Designing a minibinder against a Eubacteriales acyltransferase domain

The site on this phospholipid/glycerol acyltransferase domain-containing protein from Eubacteriales poses a mixed chemical problem. Hydrophobic side chains lie among lysines and exposed backbone, so a binder must cover nonpolar surface without stranding polar groups. All structures and outcomes here come from computation, and none is measured.

The target sequence is: MKGRIVLYSLIRNIILITSCHILFHVKYENLEILDKYNKCLICPNHSRIFDPAFLYPKVENMYSVAKSELFKNKLIAKFLTYHNAFPIERNKTDIKGAKSILEQLENQEKIRLLIFPEGGIFKENYKYNKRKTKNGAVYLSAIANVPIIPVHITVRPKFFSTVTVTFGDAIFPDKAVLKNKKLLKENATKLINQIYDIN

The starting binder is: QDDDYDDGYYSGQILDPSDSDDEDNVKWLLRQILEQNASDEDIPFFFKVMAKEMGNERAAELLERIRNGEISAKDAVRELLSEL

Predicted starting complex, target first:
């Protein structure tokens, strides 16, 4: 049973990633920035549920964050753990989850943590350019002493078109964000603007 | 297809003091530690963060007292919180 569950999860992942690269011509720009930073947060815009599939083939040691409710199902939990997902509570601050993530960022020699600053896929952002954002990526970057790599992924691409994945220059948030909520929000707004303005 | 969407798997909602009424993020963090009843093993980790990354000298002093057995981890949280 365990071997079959893991096999099905692997096959499904391979199918999802392969399908995205069959359905789209994927072009990567400034990928070499990853060679400069073994530890970082990868912070893309988010307009399609399969956006991570454009990153996994090129971003080594990529980890992600998933809501803790998903880990209650043993099958799903094994899939998420196999793909380097951390559980986190989404309705409140999760001190234990945050410690776990920070320890992995500290202890691993190479780790790239995927975080969507938008916190989901929102029409306000991808269609109406409102650039609403959450602040957690900036806060985590400052605590963990790891840079943010902003990434722009083509917004809601049509099938059989080109998807451009552009890596931006590393951002090191001001440590003062850890003491000042206004500055934290300003840095997060700057981040989401930098992501959408990469071109 | 164009709908708002919480995909749950890739959403990053980690440590975010922005919705708190606390003016001081160290104070906010101390409240979270108490409210979530963080373990005695977890508390020193966050004192290290407050000391090293947030530059809080009192957190550094209290961390040493925790490590020396001079004060319990939870009492150190309450003491620092009372000063803010």
């Amino acid at each position: 049973m365990k071997g079959r569950i893991v096999l099905y999860s692997l096959i499904r992942n391979i199918i999802l990633i392969t399908s995205c690269h069959i359905l789209f011509h994927v072009k990567y720009e400034n990928l070499e920035i990853l060679d400069k930073y073994n530890k970082c947060l990868i912070c893309p815009n988010h307009s399609r549920i399969f956006d991570p599939a454009f990153l996994y083939p090129k971003v080594e040691n990529m980890y992600s964050v998933a809501k803790s409710e998903l880990f209650k199902n043993k099958l799903i939990a094994k899939f998420l753990t196999y793909h380097n997902a951390f559980p986190i509570e989404r309705n409140k601050t999760d001190i234990k989850g945050a410690k776990s993530i920070l320890e992995q960022l500290e202890n691993q020699e190479k780790i790239r943590l995927l975080i969507f600053p938008e916190g989901g896929i929102f029409k306000e952002n991808y269609k109406y350019n409102k650039r609403k954002t959450k602040n957690g990526a900036v806060y985590l970057s400052a605590i963990a002493n790891v840079p943010i790599i902003p990434v722009h992924i083509t917004v809601r691409p049509k099938f059989f078109s080109t998807v451009t994945v552009t890596f931006g220059d590393a951002i090191f948030p001001d440590k003062a964000v850890l003491k000042n909520k206004k500055l934290l929000k300003e840095n997060a707004t700057k981040l989401i603007n930098q992501i959408y303005d990469i071109n | 297809q164009d709908d708002d969407y919480d995909d749950g798997y890739y959403s990053g909602q980690i440590l975010d003091p922005s919705d708190s009424d606390d003016e001081d993020n160290v104070k906010w963090l101390l409240r979270q530690i108490l409210e979530q009843n963080a373990s005695d093993e977890d508390i020193p980790f966050f004192f290290k963060v407050m000391a090293k990354e947030m530059g809080n000298e009192r957190a550094a002093e209290l961390l040493e007292r925790i490590r020396n057995g001079e004060i319990s981890a939870k009492d150190a949280v309450r003491e620092l919180l009372s000063e803010l």

Each step alters the parent, the best design so far. Substituted residues belong to the binder, and the residues they touch belong to the target.

1. We begin with Val49Pro, in the binder's second helix, where valine rests against Ile143. Predicted binding is essentially unchanged, and the parent stays. Proline also reaches Ile143, which may offset its usual cost in a helix.

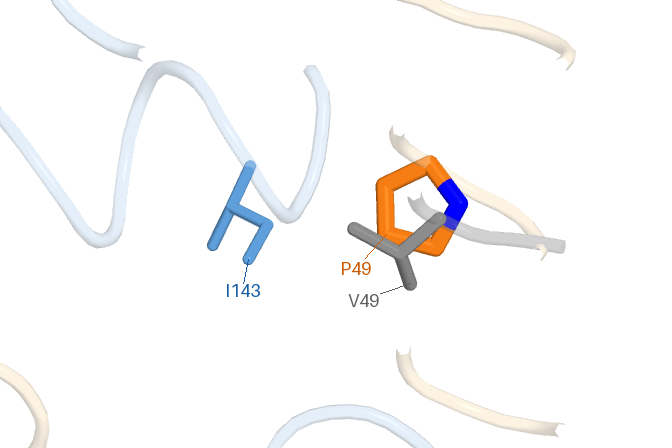
Val49Pro beside Ile143, with the old side chain gray, the new one orange and target residues blue. Only one of the repeated predictions is pictured each time, with dashes for its possible hydrogen bonds; the text counts only contacts that most of the models share.

2. Asn25Phe + Gln36Phe replaces first-helix amides that hydrogen-bond to backbone, Asn25 at Leu178 and Gln36 at Thr93 and Ile95. The model finds little difference, so neither is kept. Phe25 contacts Tyr139, Ile143 and Leu178, and Phe36 contacts Lys92 and Thr93, perhaps an even trade of side-chain hydrogen bonds for packing.

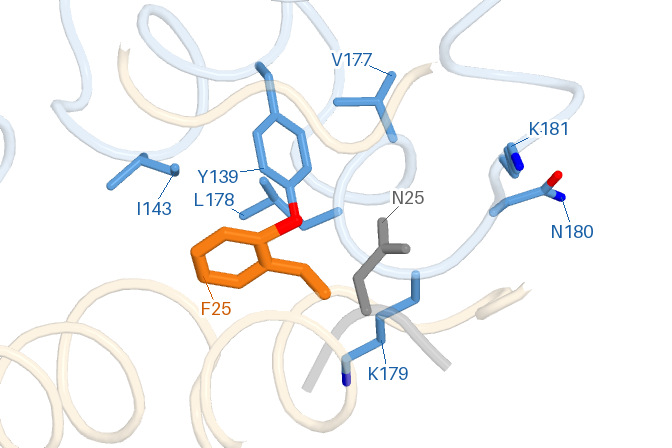
Asn25Phe near Tyr139, Ile143 and Leu178.

3. Asn25Tyr + Asp42Pro + Val49Tyr + Met54Gln alters contacts with Leu178, Lys99, Ile143 and Lys179, respectively. The result is a large predicted loss, with no reliable placement of the binder. Added bulk or a helical proline could be responsible.

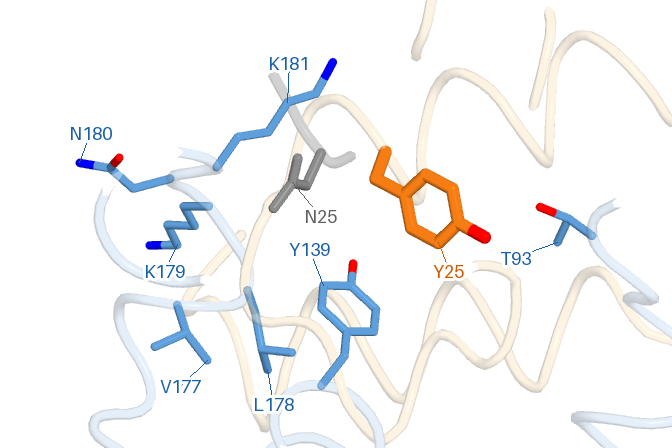
Asn25Tyr, laid onto the parent's pose, near Tyr139 and Leu178.

4. In Asn25Tyr + Gln36Leu + Phe45Tyr + Phe46Tyr, the amides are those of step 2, and the phenylalanines cover Ile95, Lys99, Leu102 and Glu103 on a target helix. This variant is far less likely to bind, by the model, and its position is uncertain. Burying new hydroxyls may be costly, though Tyr25, shared with step 3, is also suspect.

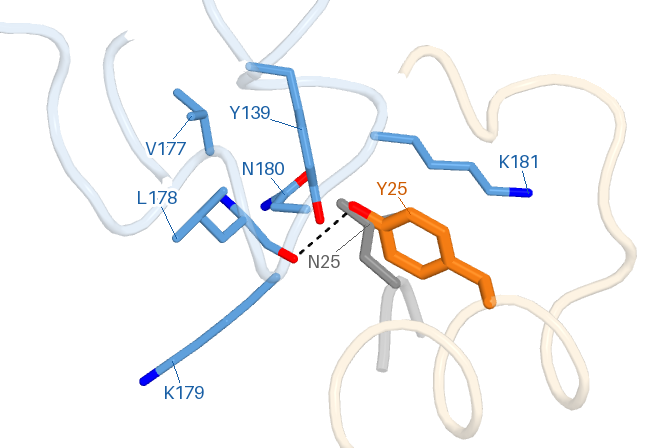
Asn25Tyr near Tyr139, Leu178 and Lys179.

5. Asn25Pro + Ile33Leu changes the asparagine bonded to Leu178 and an isoleucine that only grazes Ile95. The pair is computed to be favorable and gives a new parent. Pro25 lies against Leu178 and Lys179, while Leu33 settles onto Ile95. Proline often suits the start of a helix and leucine its middle, so either may help.

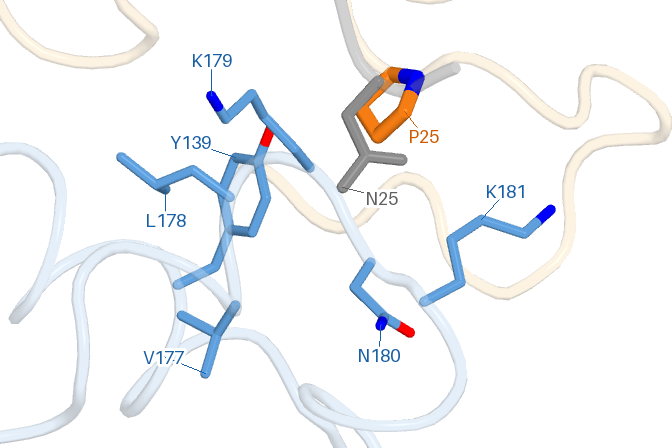
Asn25Pro beside Leu178 and Lys179.

6. Ser11Ile + Ser18Tyr falls in the binder's long opening loop, where Ser11 skims Val65 and Phe116, and Ser18 hydrogen-bonds to Asn135. A predicted loss follows, and we keep the parent. Ile11 finds no lasting partner, and Tyr18 gives up Asn135 for Lys181 and Leu184, apparently a poor exchange.

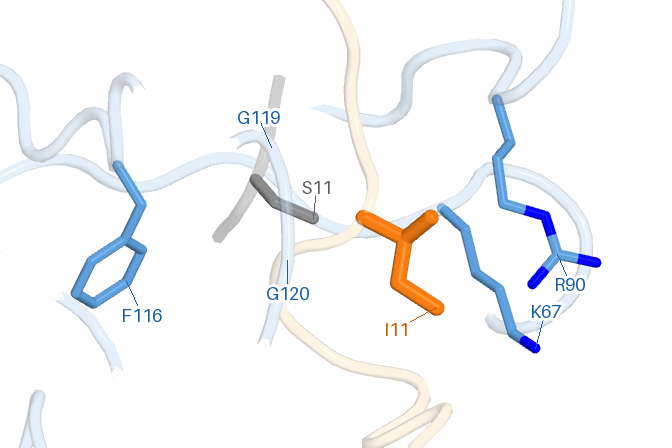
Ser11Ile near Lys67, Phe116 and Gly119.

7. Gln36Asn shortens the amide that meets Thr93 and Ile95. The variant is more likely to bind, by the model, and becomes the parent. Asn36 merely rests on Thr93, but the binder's Gln13 gains a hydrogen bond to Phe116's backbone, and its Ile14 gains Ile115. The shorter side chain may let that distant loop seat better.

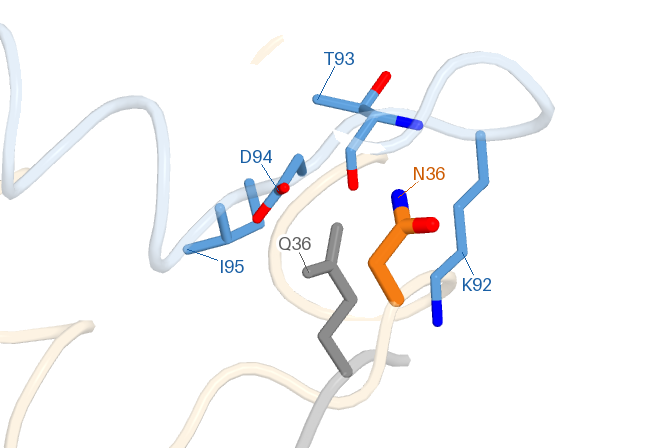
Gln36Asn near Thr93 and Ile95.

8. Next is Ser11Asn + Pro25Val + Glu41Asp + Val77Ala. Ser11 touches Gly119, Pro25 contacts Tyr139 and the stretch from Leu178 to Lys181, Glu41's backbone bonds to Lys99, and Val77 has no steady partner. The set is computed to be strongly unfavorable. The binder shifts, Val25 misses Asn180 and Lys181, and Asp41 loses its bond, though no single cause is isolated.

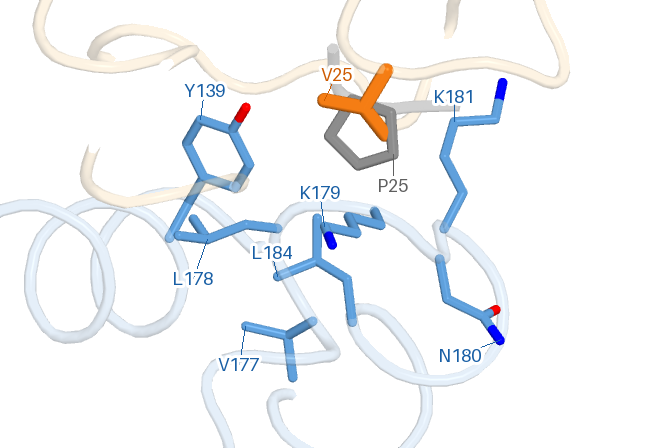
Pro25Val near Tyr139, Leu178 and Lys181.

9. Glu23Trp replaces a loop residue at the fringe of Lys181. The model predicts a loss, and the parent stands. Tryptophan makes no better contact. Losing a negative charge near lysine might matter, but the contacts do not settle it.

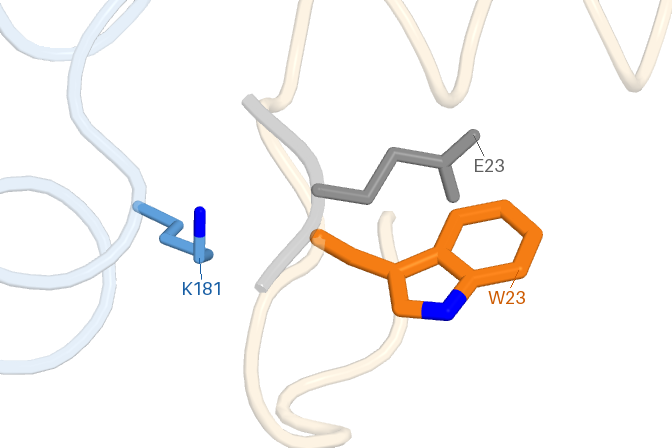
Glu23Trp beside Lys181.

10. In Gly12Ala + Asp21Lys + Asp42Gln + Val49Leu, Gly12 brushes Val65 and Ile115, Asp21 brushes Lys181, Asp42 forms a salt bridge with Lys99, and Val49 meets Ile143. Together they bring a predicted gain, and all are carried forward. Gln42 contacts Ile95 and Lys99, Leu49 retains Ile143, and the binder's Phe46 reaches Leu102. Better packing may outweigh the lost salt bridge, but the credit cannot be divided.

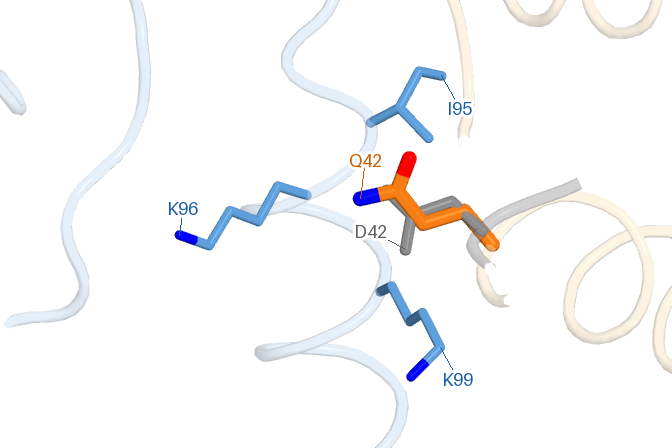
Asp42Gln near Ile95 and Lys99.

11. Asp16Glu + Asn36Gln lengthens an aspartate bonded to the backbone of Asn135 and Gly136, and the asparagine on Thr93. The pair is computed to be unfavorable and is dropped. Glu16 keeps those bonds and Gln36 adds Lys92 and Ile95, so added contacts do not guarantee improvement. Step 7 suggests that glutamine is at least partly responsible.

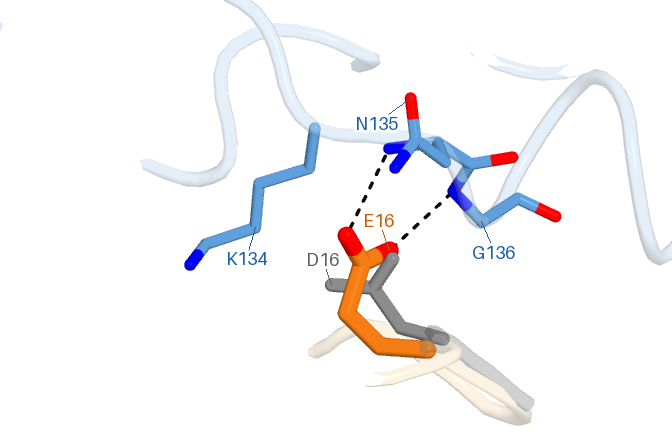
Asp16Glu beside Lys134, Asn135 and Gly136.

12. Tyr10Ser removes a loop ring that now only grazes Val65. The prediction is about level, leaving the parent in place. Serine hydrogen-bonds to His46 and touches Phe116, so the ring seems dispensable here.

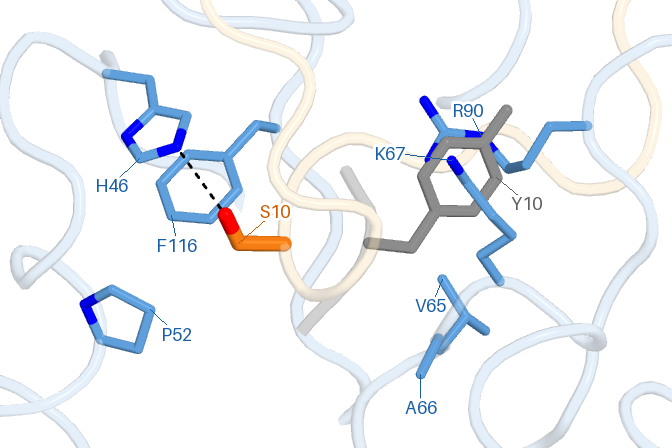
Tyr10Ser near His46, Val65 and Phe116.

13. Ile14Ala + Gln32His changes an isoleucine nestled among Val65, Ile88, Ala98, Ile101, Ile115 and Leu140, and a glutamine bonded to Thr93. The predicted loss is large. Ala14 reaches only Ala98, and His32 loses the hydrogen bond. The emptied hydrophobic pocket is the likelier cause, although neither substitution is tested alone.

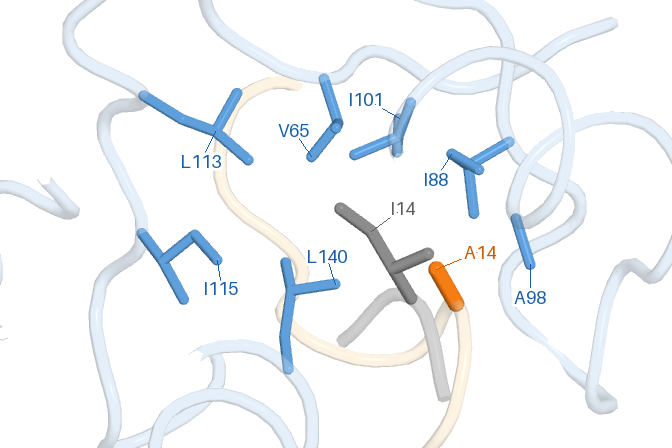
Ile14Ala among Val65, Ile88, Ala98, Ile101, Ile115 and Leu140.

14. With Pro17Leu + Trp28Val + Phe45Tyr + Leu49Val, Pro17 and Trp28 both start on Tyr139, Phe45 on Lys99, Leu102 and Glu103, and Leu49 on Ile143. Binding becomes far less likely, by the model, which finds no dependable arrangement. Valine at 49 served earlier parents, so suspicion falls more on the replaced rings.

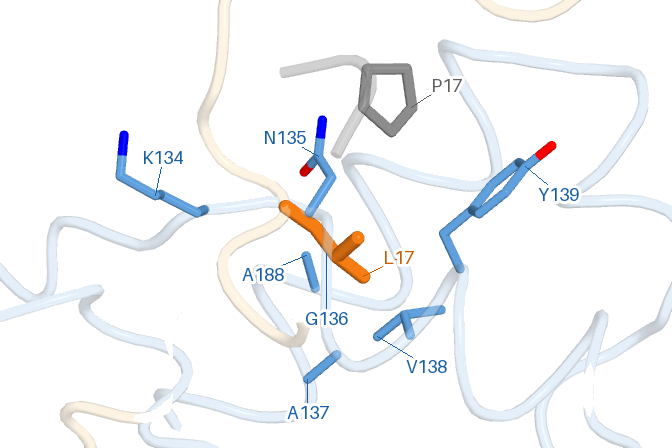
Pro17Leu, laid onto the parent's pose, near Asn135 and Tyr139.

15. Ala12Gly + Gln13Ser + Leu33Ile + Glu41Asp involves Gln13's bond to Phe116, Leu33's packing on Ile95, and light contacts from the other two. The combination is computed to be very unfavorable. Ser13 loses the bond, Ile33 scarcely meets Ile95, and the binder's Ile14 leaves Ile115 and Leu140. A looser loop is a plausible explanation.

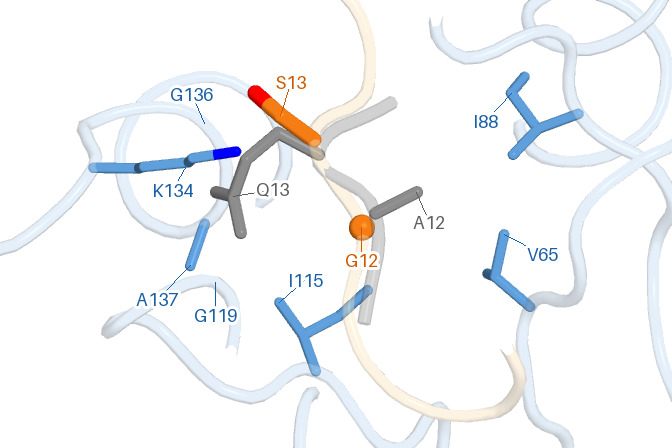
Gln13Ser and Ala12Gly near Val65, Ile115 and Lys134.

16. Glu23Asn + Phe45Pro changes a residue bonded backbone to backbone with Lys181, and the ring over Lys99, Leu102 and Glu103. A large predicted loss results. Asn23 loses its bond, and Pro45 only skims Lys99. Proline probably leaves that patch uncovered and may distort the binder's helix.

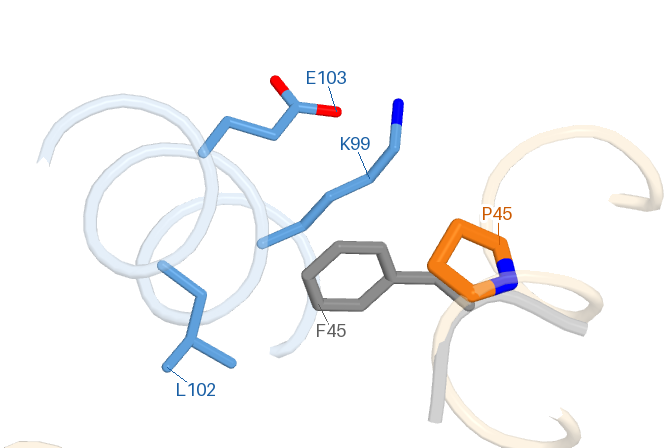
Phe45Pro beside Lys99, Leu102 and Glu103.

17. Met54Ala trims a residue that touches Leu178 and bonds through its backbone to Lys179. The computed outcome hardly moves, and methionine stays. Alanine still meets Leu178, suggesting that length matters little here.

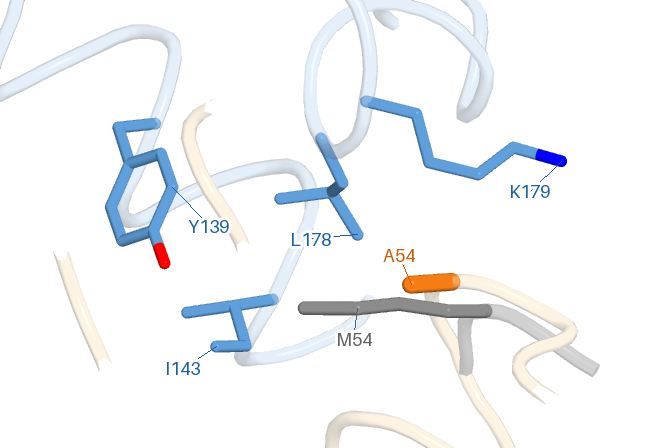
Met54Ala near Leu178 and Lys179.

18. In Asp4Glu + Leu15Phe + Asp19Tyr + Glu41Arg, Asp4 rests on Phe122, Leu15 on Ala98 and Tyr139, and the others graze Lys181 and Lys99. The variant is much less likely to bind, by the model. Phe15 adds Leu102 and Ile143, but the binder's Gln13 loses Phe116 and its Ile14 loses Val65. The ring may displace the loop, and removing acids near lysines could also hurt.

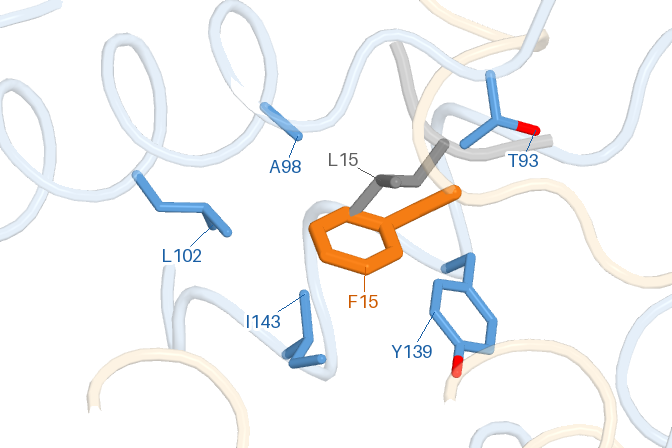
Leu15Phe among Ala98, Leu102, Tyr139 and Ile143.

The best design overall comes from step 10 and carries Gly12Ala + Asp21Lys + Asn25Pro + Ile33Leu + Gln36Asn + Asp42Gln + Val49Leu. The model places it confidently and finds it far more likely to bind than the start.

Its sequence is: QDDDYDDGYYSAQILDPSDSKDEDPVKWLLRQLLENNASDEQIPFFFKLMAKEMGNERAAELLERIRNGEISAKDAVRELLSEL

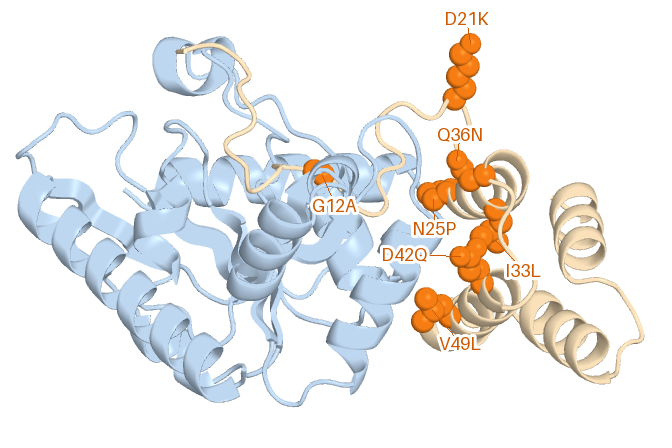
The final complex, with the target pale blue, the binder pale orange and side chains that differ from the start as orange spheres.

What does this target want? In the binder's loop, the predictions favor Ile14 filling the hydrophobic pocket, Leu15 and Pro17 against the target's Tyr139, and polar Gln13, Asp16 and Ser18 bonding to target backbone. In the binder's helices, they favor Pro25 beside the target's Leu178, Leu33 and Phe46 on its Ile95, Phe45 over its Leu102, a modest nonpolar residue at 49, and short Asn36 rather than glutamine. Much of this rests on grouped substitutions.

Binder positions 10 and 54 appear to tolerate small side chains, and the salt bridge from position 42 seems optional. The predictions argue against shrinking Ile14, replacing Phe45, or adding bulky aromatics to the loop, even where they make new contacts.